The site on this HPr family phosphocarrier protein from Collinsella poses an awkward chemical problem. It is largely helical and greasy, with alanines and glycines lying beside leucine and flexible methionines, yet a partner that covers it must also accommodate a serine, a histidine and acidic residues. Our binder is a nanobody, numbered sequentially along its chain. All the structures and binding effects here are computed, and none has been measured.

Target: MIEFSHVISDAEGLHARPVALVASAVHPWESSVTVTCRGASTSARDLMGLMGLCARRGDELAVRVEGPDEEACAAALREVFTF

Starting nanobody: EVQLVESGGGLVQPGGSLRLSCAASGRTVSTRDVAWFRQAPGQEREFVAGIEPERDPTLYADSVRGRFTNSRDNSKNTLYLQMNSLRAEDTAVYYCAAVERYYDPETNSYEYEFYWGQGTLVTVSS

The predicted pose of the binder on its target:
Amino acid sequence: MIEFSHVISDAEGLHARPVALVASAVHPWESSVTVTCRGASTSARDLMGLMGLCARRGDELAVRVEGPDEEACAAALREVFTF
Amino acid sequence: EVQLVESGGGLVQPGGSLRLSCAASGRTVSTRDVAWFRQAPGQEREFVAGIEPERDPTLYADSVRGRFTNSRDNSKNTLYLQMNSLRAEDTAVYYCAAVERYYDPETNSYEYEFYWGQGTLVTVSS
């Protein structure tokens, strides 16, 4: 199990573009990826769930990666969480 | 190609109600993820509500949960947003959006593309 966090700096927060980037990045992996913001959690594979977190600039996203390919998956995801 | 046209915006008093419509081309509302977004003056566009093709409307931004109802009429290829108990902070241009998903065999991944309408203005003011 690998966890990392990201504080959003993008003025638009977790809007449609970073949501699409995150959902695309998790697609090829087998690991479970859970994103949590302010106590609400969703799968990173759930594009509508990510948008429904309504995360804004300054919010902290906790990312939990768990599975047989979790190390490679988490490394790939860290590169996408730059918003 | 996806074309979306919002309508139903206007001036309404706080506590009032408004129903927005999004007319879509083809079979967009029955076959794609569709959602409402809004953009207040000086603010960024934010998610309001979303609907998936096979599921009932279940996803709302916290700020509108319990006040707004997102629904669809597949026979008219139209998405609706019923807005009740309106507040001044709901003042914004409301956009309808559709999401296309494309498989890219070069990267073995999916790409997502958002299509936007032109927007309809909602003003909540006494």

At the outset, the nanobody's CDR1 and CDR2 gather around target M48, its framework covers M51 and G52, and CDR3 reaches from L47 across to the helix bearing A20, S24 and H27. Each candidate is built on, and compared with, the best design so far, the incumbent.

## Candidate 1

V34T in CDR1 comes with Y110K and Y112A in CDR3, and predicted binding worsens. In the incumbent, V34 only grazes target M48, Y110 lies against H27 with its backbone hydrogen bonded to S24, and Y112 covers A20, A23, S24 and L47. The variant has no reliable pose. I suspect the loss of that broad ring at 112, but the changes cannot be separated.

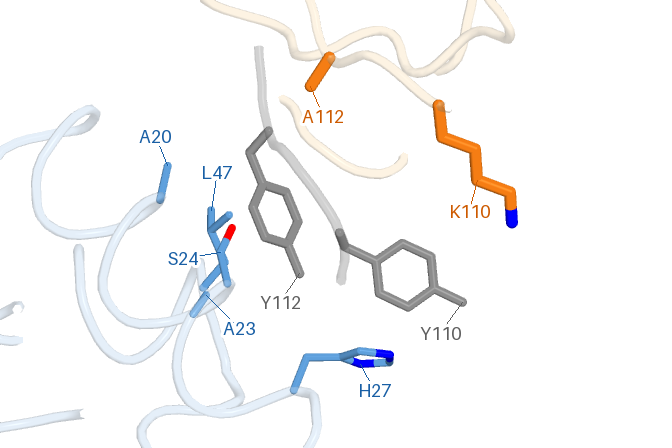
Y112A and Y110K overlaid on the incumbent's pose near target A20, A23, S24, H27 and L47, with old side chains gray, new ones orange and target residues blue. Throughout, dashed lines are the polar contacts of just the one model drawn; the description keeps to bonds found in a majority of the models.

## Candidate 2

Predicted affinity following Y110S turns out about unchanged. Serine keeps both the backbone hydrogen bond to target S24 and the contact with H27, while binder R101 now hydrogen bonds to H27 and Y103 leans on it. The ring seems dispensable, perhaps because its neighbors compensate. The incumbent stays.

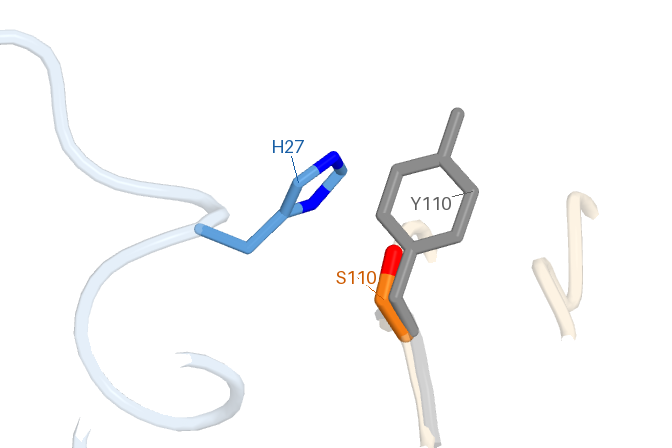
Y110S beside target H27.

## Candidate 3

For E52R, in CDR2, the computed verdict is an improved binder. The glutamate touches target M48 but holds its negative charge close to D46. Arginine keeps the M48 contact, rests against D46 and forms a salt bridge with it. Turning repulsion into attraction probably explains the gain, even though binder F114 slips off M51. This becomes the incumbent.

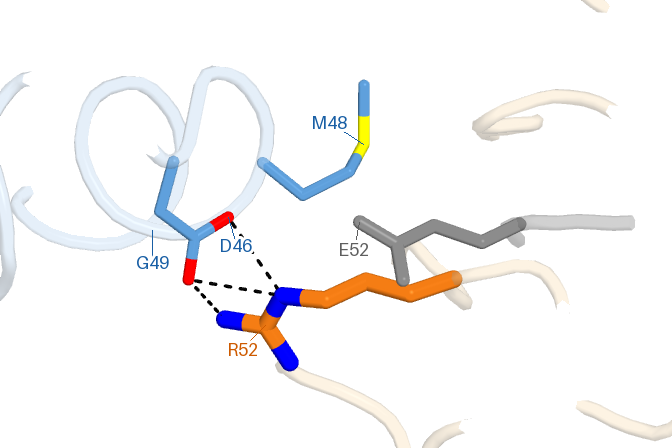
E52R with target D46, M48 and G49.

## Candidate 4

By the model's reckoning, the D33R variant binds about as well as the incumbent. Either side chain at this CDR1 position lies against target M48, and binder F114 trades L47 for M51. Here charge reversal finds no acidic partner, which may be why it buys nothing. D33 stays.

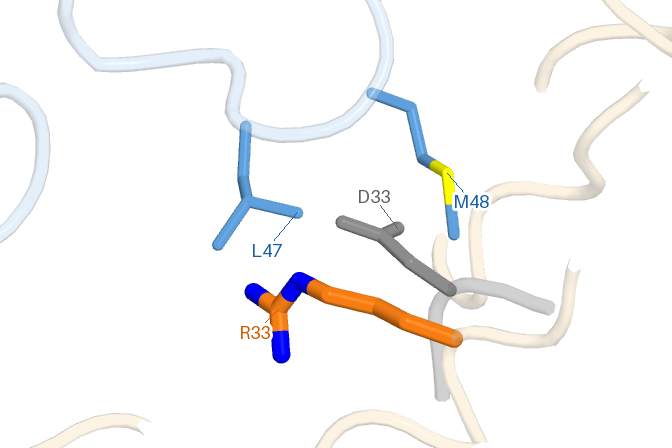
D33R near target L47 and M48.

## Candidate 5

With Y110W and F114Q together, predicted binding falls sharply. Y110 had been engaging target S24 and H27, and F114 the nonpolar A16 and L47; now the model cannot place the nanobody with confidence. A polar amide is a poor chemical match for the surface under 114, though the bulkier tryptophan could also be responsible. Neither is kept.

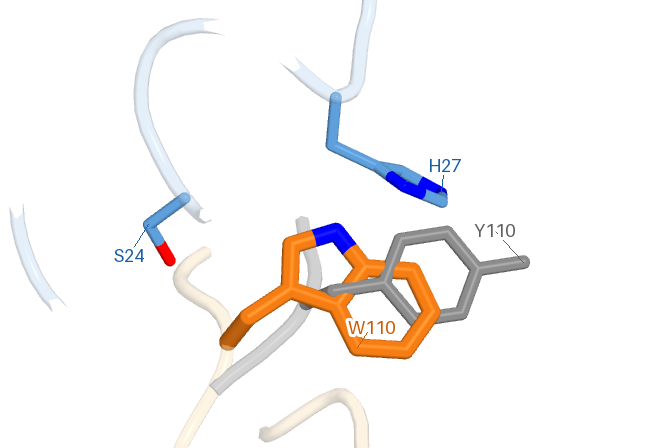
Y110W beside target S24 and H27.

## Candidate 6

Computed affinity following V34T and N108M comes out higher. Threonine grazes target M48 just as valine did, and CDR3 position 108 has no lasting contact before or after. The differences lie elsewhere: binder R101 meets H27 and hydrogen bonds to it, and the backbone bond to S24 passes from Y110 to Y112. The loop may be settling differently, though neither change can claim that alone. Both carry forward.

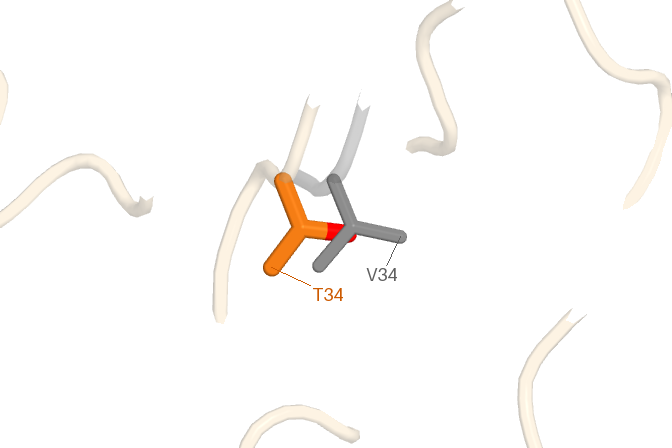
V34T, with no target residue near enough to draw.

## Candidate 7

R52W draws the verdict of a badly impaired binder in the prediction. The arginine had been touching target M48 and pairing with D46, and with tryptophan there is no dependable pose. Even glutamate allowed a pose, so the missing salt bridge is probably only part of the story; a rigid, bulky ring may simply not fit. R52 stays.

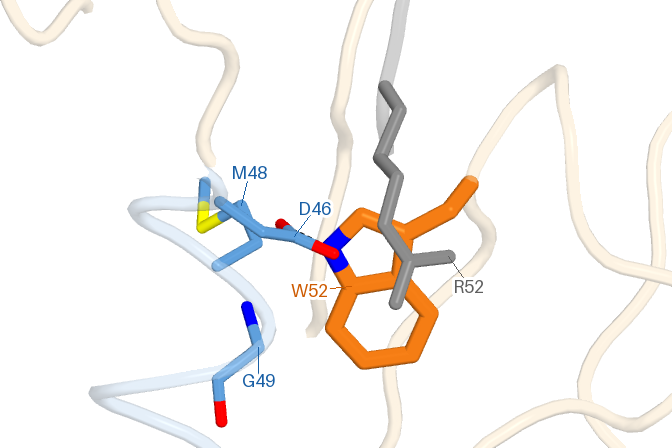
R52W with target D46, M48 and G49.

## Candidate 8

The model rates the Y110V variant a stronger binder than the incumbent. Valine takes over the tyrosine's contact with target H27, binder E111 gains a hydrogen bond to S24, and R101 no longer presses against H27. A compact, branched side chain may help the loop sit against the helix, whereas serine, in an earlier background, merely broke even. V110 is adopted.

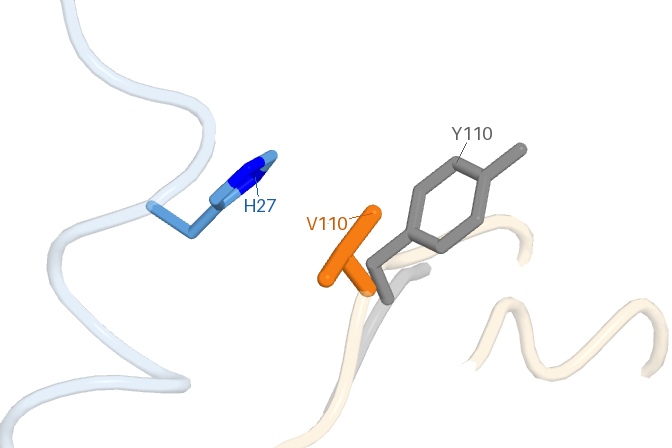
Y110V beside target H27.

## Candidate 9

With P53S in CDR2 and S109R in CDR3, predicted binding holds. Position 53 remains off the target, and the new arginine only brushes S24, which serine did not steadily reach. Binder V110 gains a backbone hydrogen bond to S24 while Y112 loses touch with H27. These shifts apparently balance, and the incumbent stands.

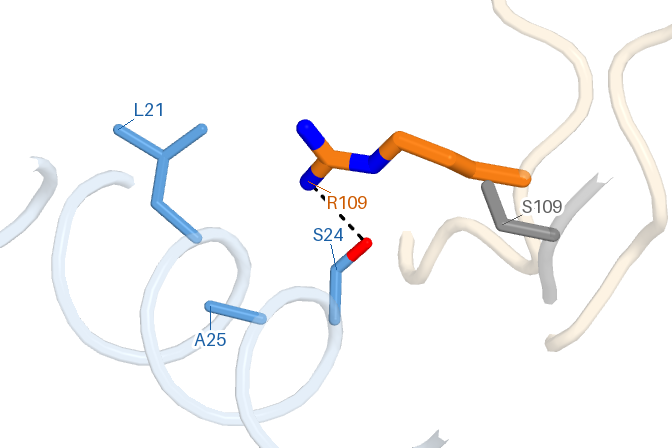
S109R near target L21, S24 and A25.

## Candidate 10

Modelled affinity after D33N, G50F and V110Y is far lower. Beforehand, D33 rests on target M48, G50 in CDR2 just reaches it, and V110 meets H27; afterwards no trustworthy pose emerges. Tyrosine has already been accommodated at 110, so I lean toward crowding from a phenyl ring where glycine had no side chain, although that is not isolated. All are discarded.

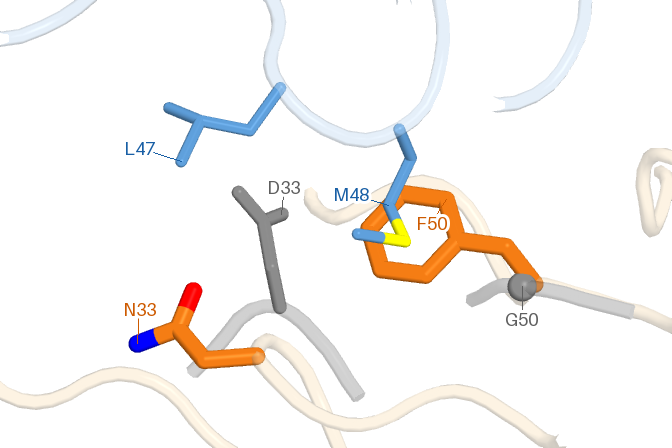
G50F and D33N overlaid on the incumbent's pose near target L47 and M48.

## Candidate 11

For P105R, the predicted verdict is an equivalent binder. Neither proline nor arginine makes steady contact with the target from this part of CDR3, so the added charge has no evident partner. The incumbent is unchanged.

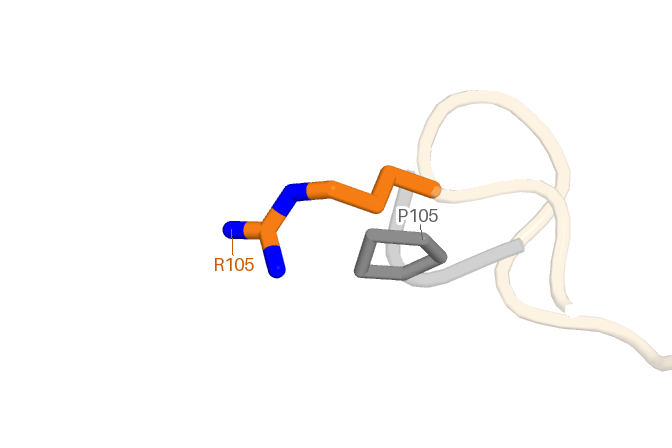
P105R, with no target residue within drawing range.

## Candidate 12

As the model sees it, the Y102F variant matches the incumbent. This CDR3 ring has no persistent target contact with or without its hydroxyl, so there is presumably little to gain or lose. Y102 stays.

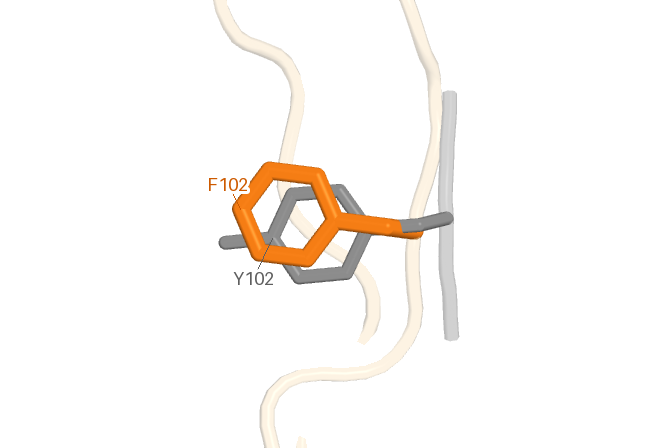
Y102F, with no target residue close enough to show.

## Candidate 13

When P57S in CDR2 joins D104N and P105R in CDR3, predicted binding improves. None of these positions holds a target contact before or after. Binder V110 gains a backbone hydrogen bond to S24, while E111 and Y112 give up their bonds to it and Y112 leaves H27. The contacts do not explain the gain. Removing prolines and a negative charge could act through loop shape or overall charge, but P105R alone was neutral. The whole set carries forward.

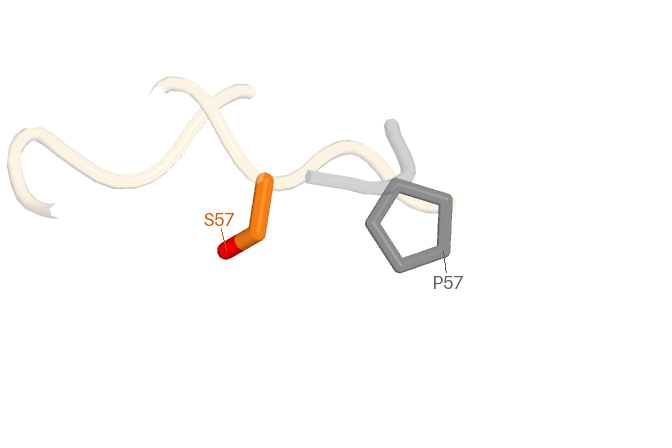
P57S, with no target residue near enough to appear.

## Candidate 14

Predicted affinity following D33V, G50D and Y112F drops steeply. D33 had been lying on target M48, with G50 at its fringe, and Y112 had spanned A20, A23, S24 and L47. The variant cannot be placed reliably. Burying an aspartate beside methionine would be costly, but the valine or the missing tyrosine hydroxyl may matter too. The incumbent stays.

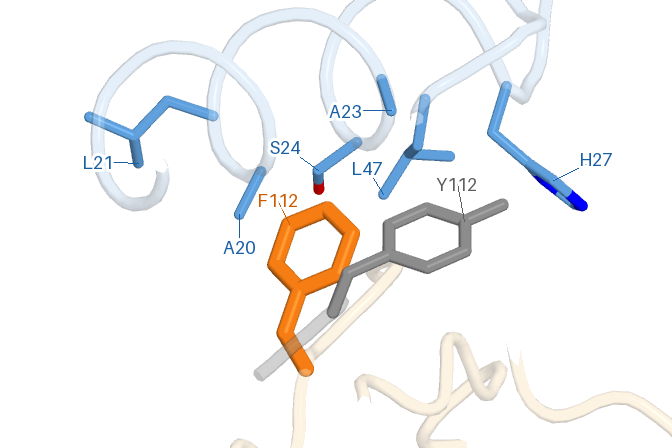
Y112F overlaid on the incumbent's pose near target A20, A23, S24, H27 and L47.

## Candidate 15

The combination of G50V, R52I and V110I is judged a much poorer binder by the computation, and yields no convincing pose. Isoleucine at 52 cannot pair with target D46, valine at 50 adds bulk next to M48, and isoleucine at 110 enlarges the residue that meets S24 and H27. The first two look likelier causes, though the blame cannot be divided. None is retained.

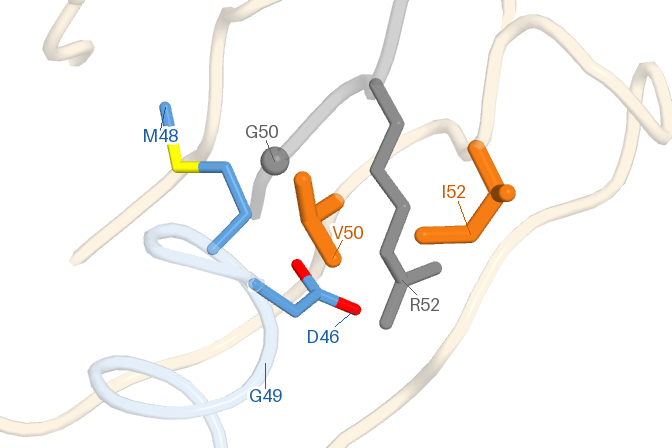
R52I and G50V with target D46, M48 and G49.

## Candidate 16

By the model's reckoning, Y102F on the present incumbent binds about equally well. Both rings again stay clear of the target, so the intervening loop changes seem to have given this hydroxyl no role in binding. The tyrosine remains.

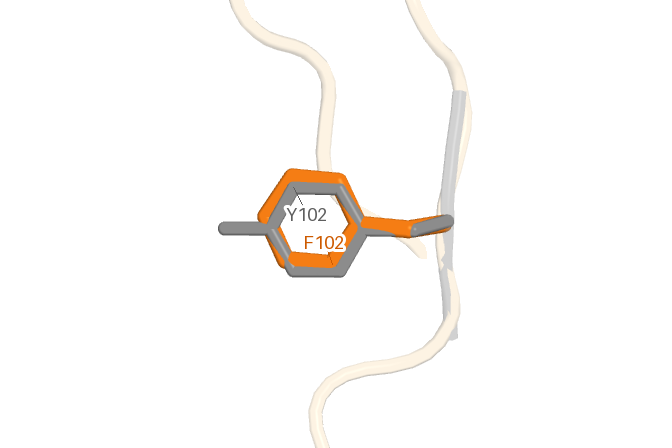
Y102F, with no target residue in drawing range.

## Candidate 17

With F114Y alone, predicted binding worsens greatly. Phenylalanine nestles against target A16, M48 and M51, whereas tyrosine keeps only A16. The likely reason is that a hydroxyl is expensive to bury among methionines, and the ring is displaced. That would also fit the result of the earlier candidate carrying glutamine here. F114 stays.

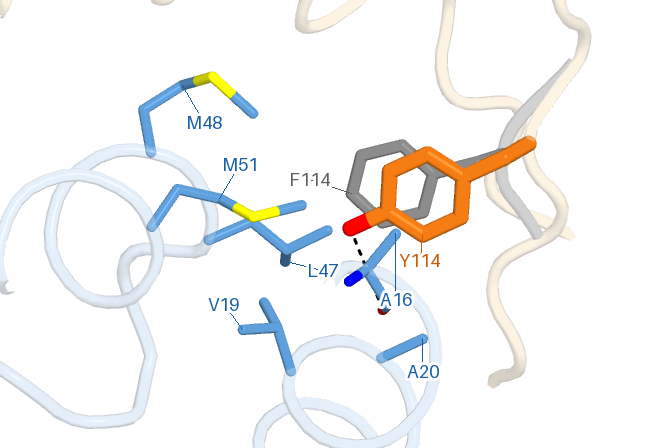
F114Y among target A16, V19, A20, L47, M48 and M51.

## Candidate 18

Computed affinity after P53S and M108N is essentially the same. Neither position has a steady target contact in either form. Restoring the original asparagine at no apparent cost suggests that M108 matters little by now, although it does not establish V34T as the source of their shared gain. The incumbent stands.

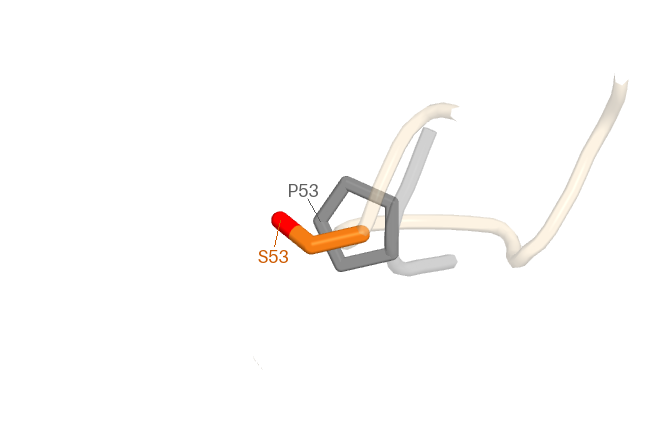
P53S, with no target residue close enough to draw.

## Candidate 19

For R52I, Y112N and F114Y together, the modelled verdict is a severely impaired binder, with no credible pose. The changes remove the charge that pairs with target D46, take away the ring over A20, A23, S24 and L47, and put a hydroxyl toward M48 and M51. F114Y was very damaging alone, so this says little about the other two. The incumbent is kept.

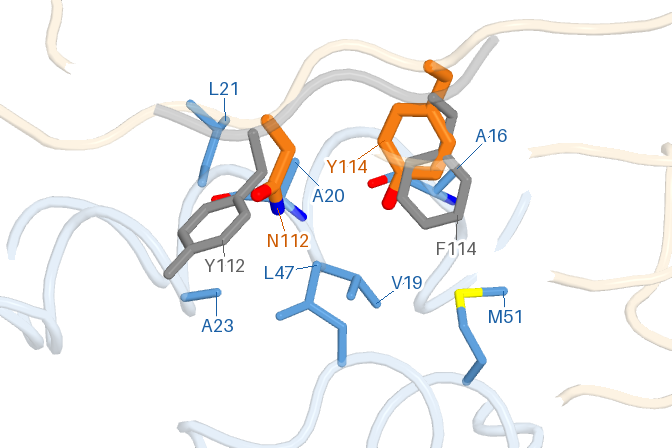
F114Y and Y112N overlaid on the incumbent's pose near target A16, A20, A23, L47 and M51.

## What the target wants

The best design is candidate 13, carrying V34T, E52R, P57S, D104N, P105R, N108M and Y110V. It is predicted to bind far better than the starting nanobody, with a confidently modelled interface.

Final nanobody: EVQLVESGGGLVQPGGSLRLSCAASGRTVSTRDTAWFRQAPGQEREFVAGIRPERDSTLYADSVRGRFTNSRDNSKNTLYLQMNSLRAEDTAVYYCAAVERYYNRETMSVEYEFYWGQGTLVTVSS

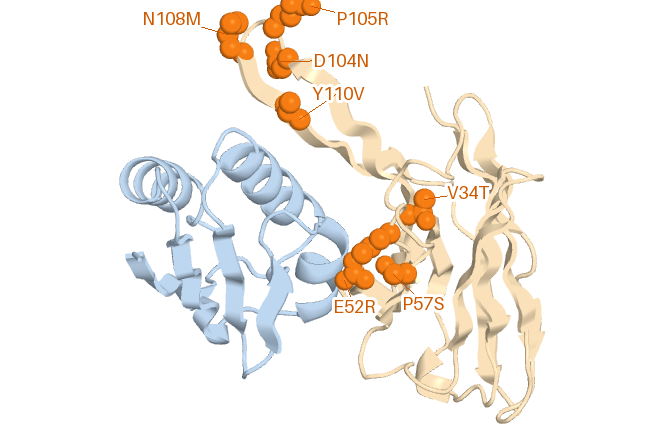
The final complex, with the target pale blue, the binder pale orange and side chains that differ from the start as orange spheres.

The predictions favor a nonpolar center with matched polar groups around it. Binder F114 supplies a plain phenyl ring against target A16, M48 and M51. It is supported by framework F37 and F47 on M51, W116 on A16, V99 on L47, and A35 and L59 on M48, although those positions were never varied. Position 33 also touches M48 and accepts aspartate or arginine.

Around that center, the model prefers arginine at binder 52, paired with target D46, and compact valine at 110, against H27 with its backbone bonded to S24. R101 adds a hydrogen bond to H27. Binder E44 still sits near target E12, a like-charge pairing left untested.

The clearest things to avoid, on these predictions, are a hydroxyl on the ring at 114 and an acid or tryptophan at 52. It also seems prudent to keep G50 small and Y112 spread over A20, A23, S24 and L47: every candidate altering either fared worse, though always alongside other changes. Loop positions away from the target are more forgiving, and can bring predicted gains that their own contacts do not explain.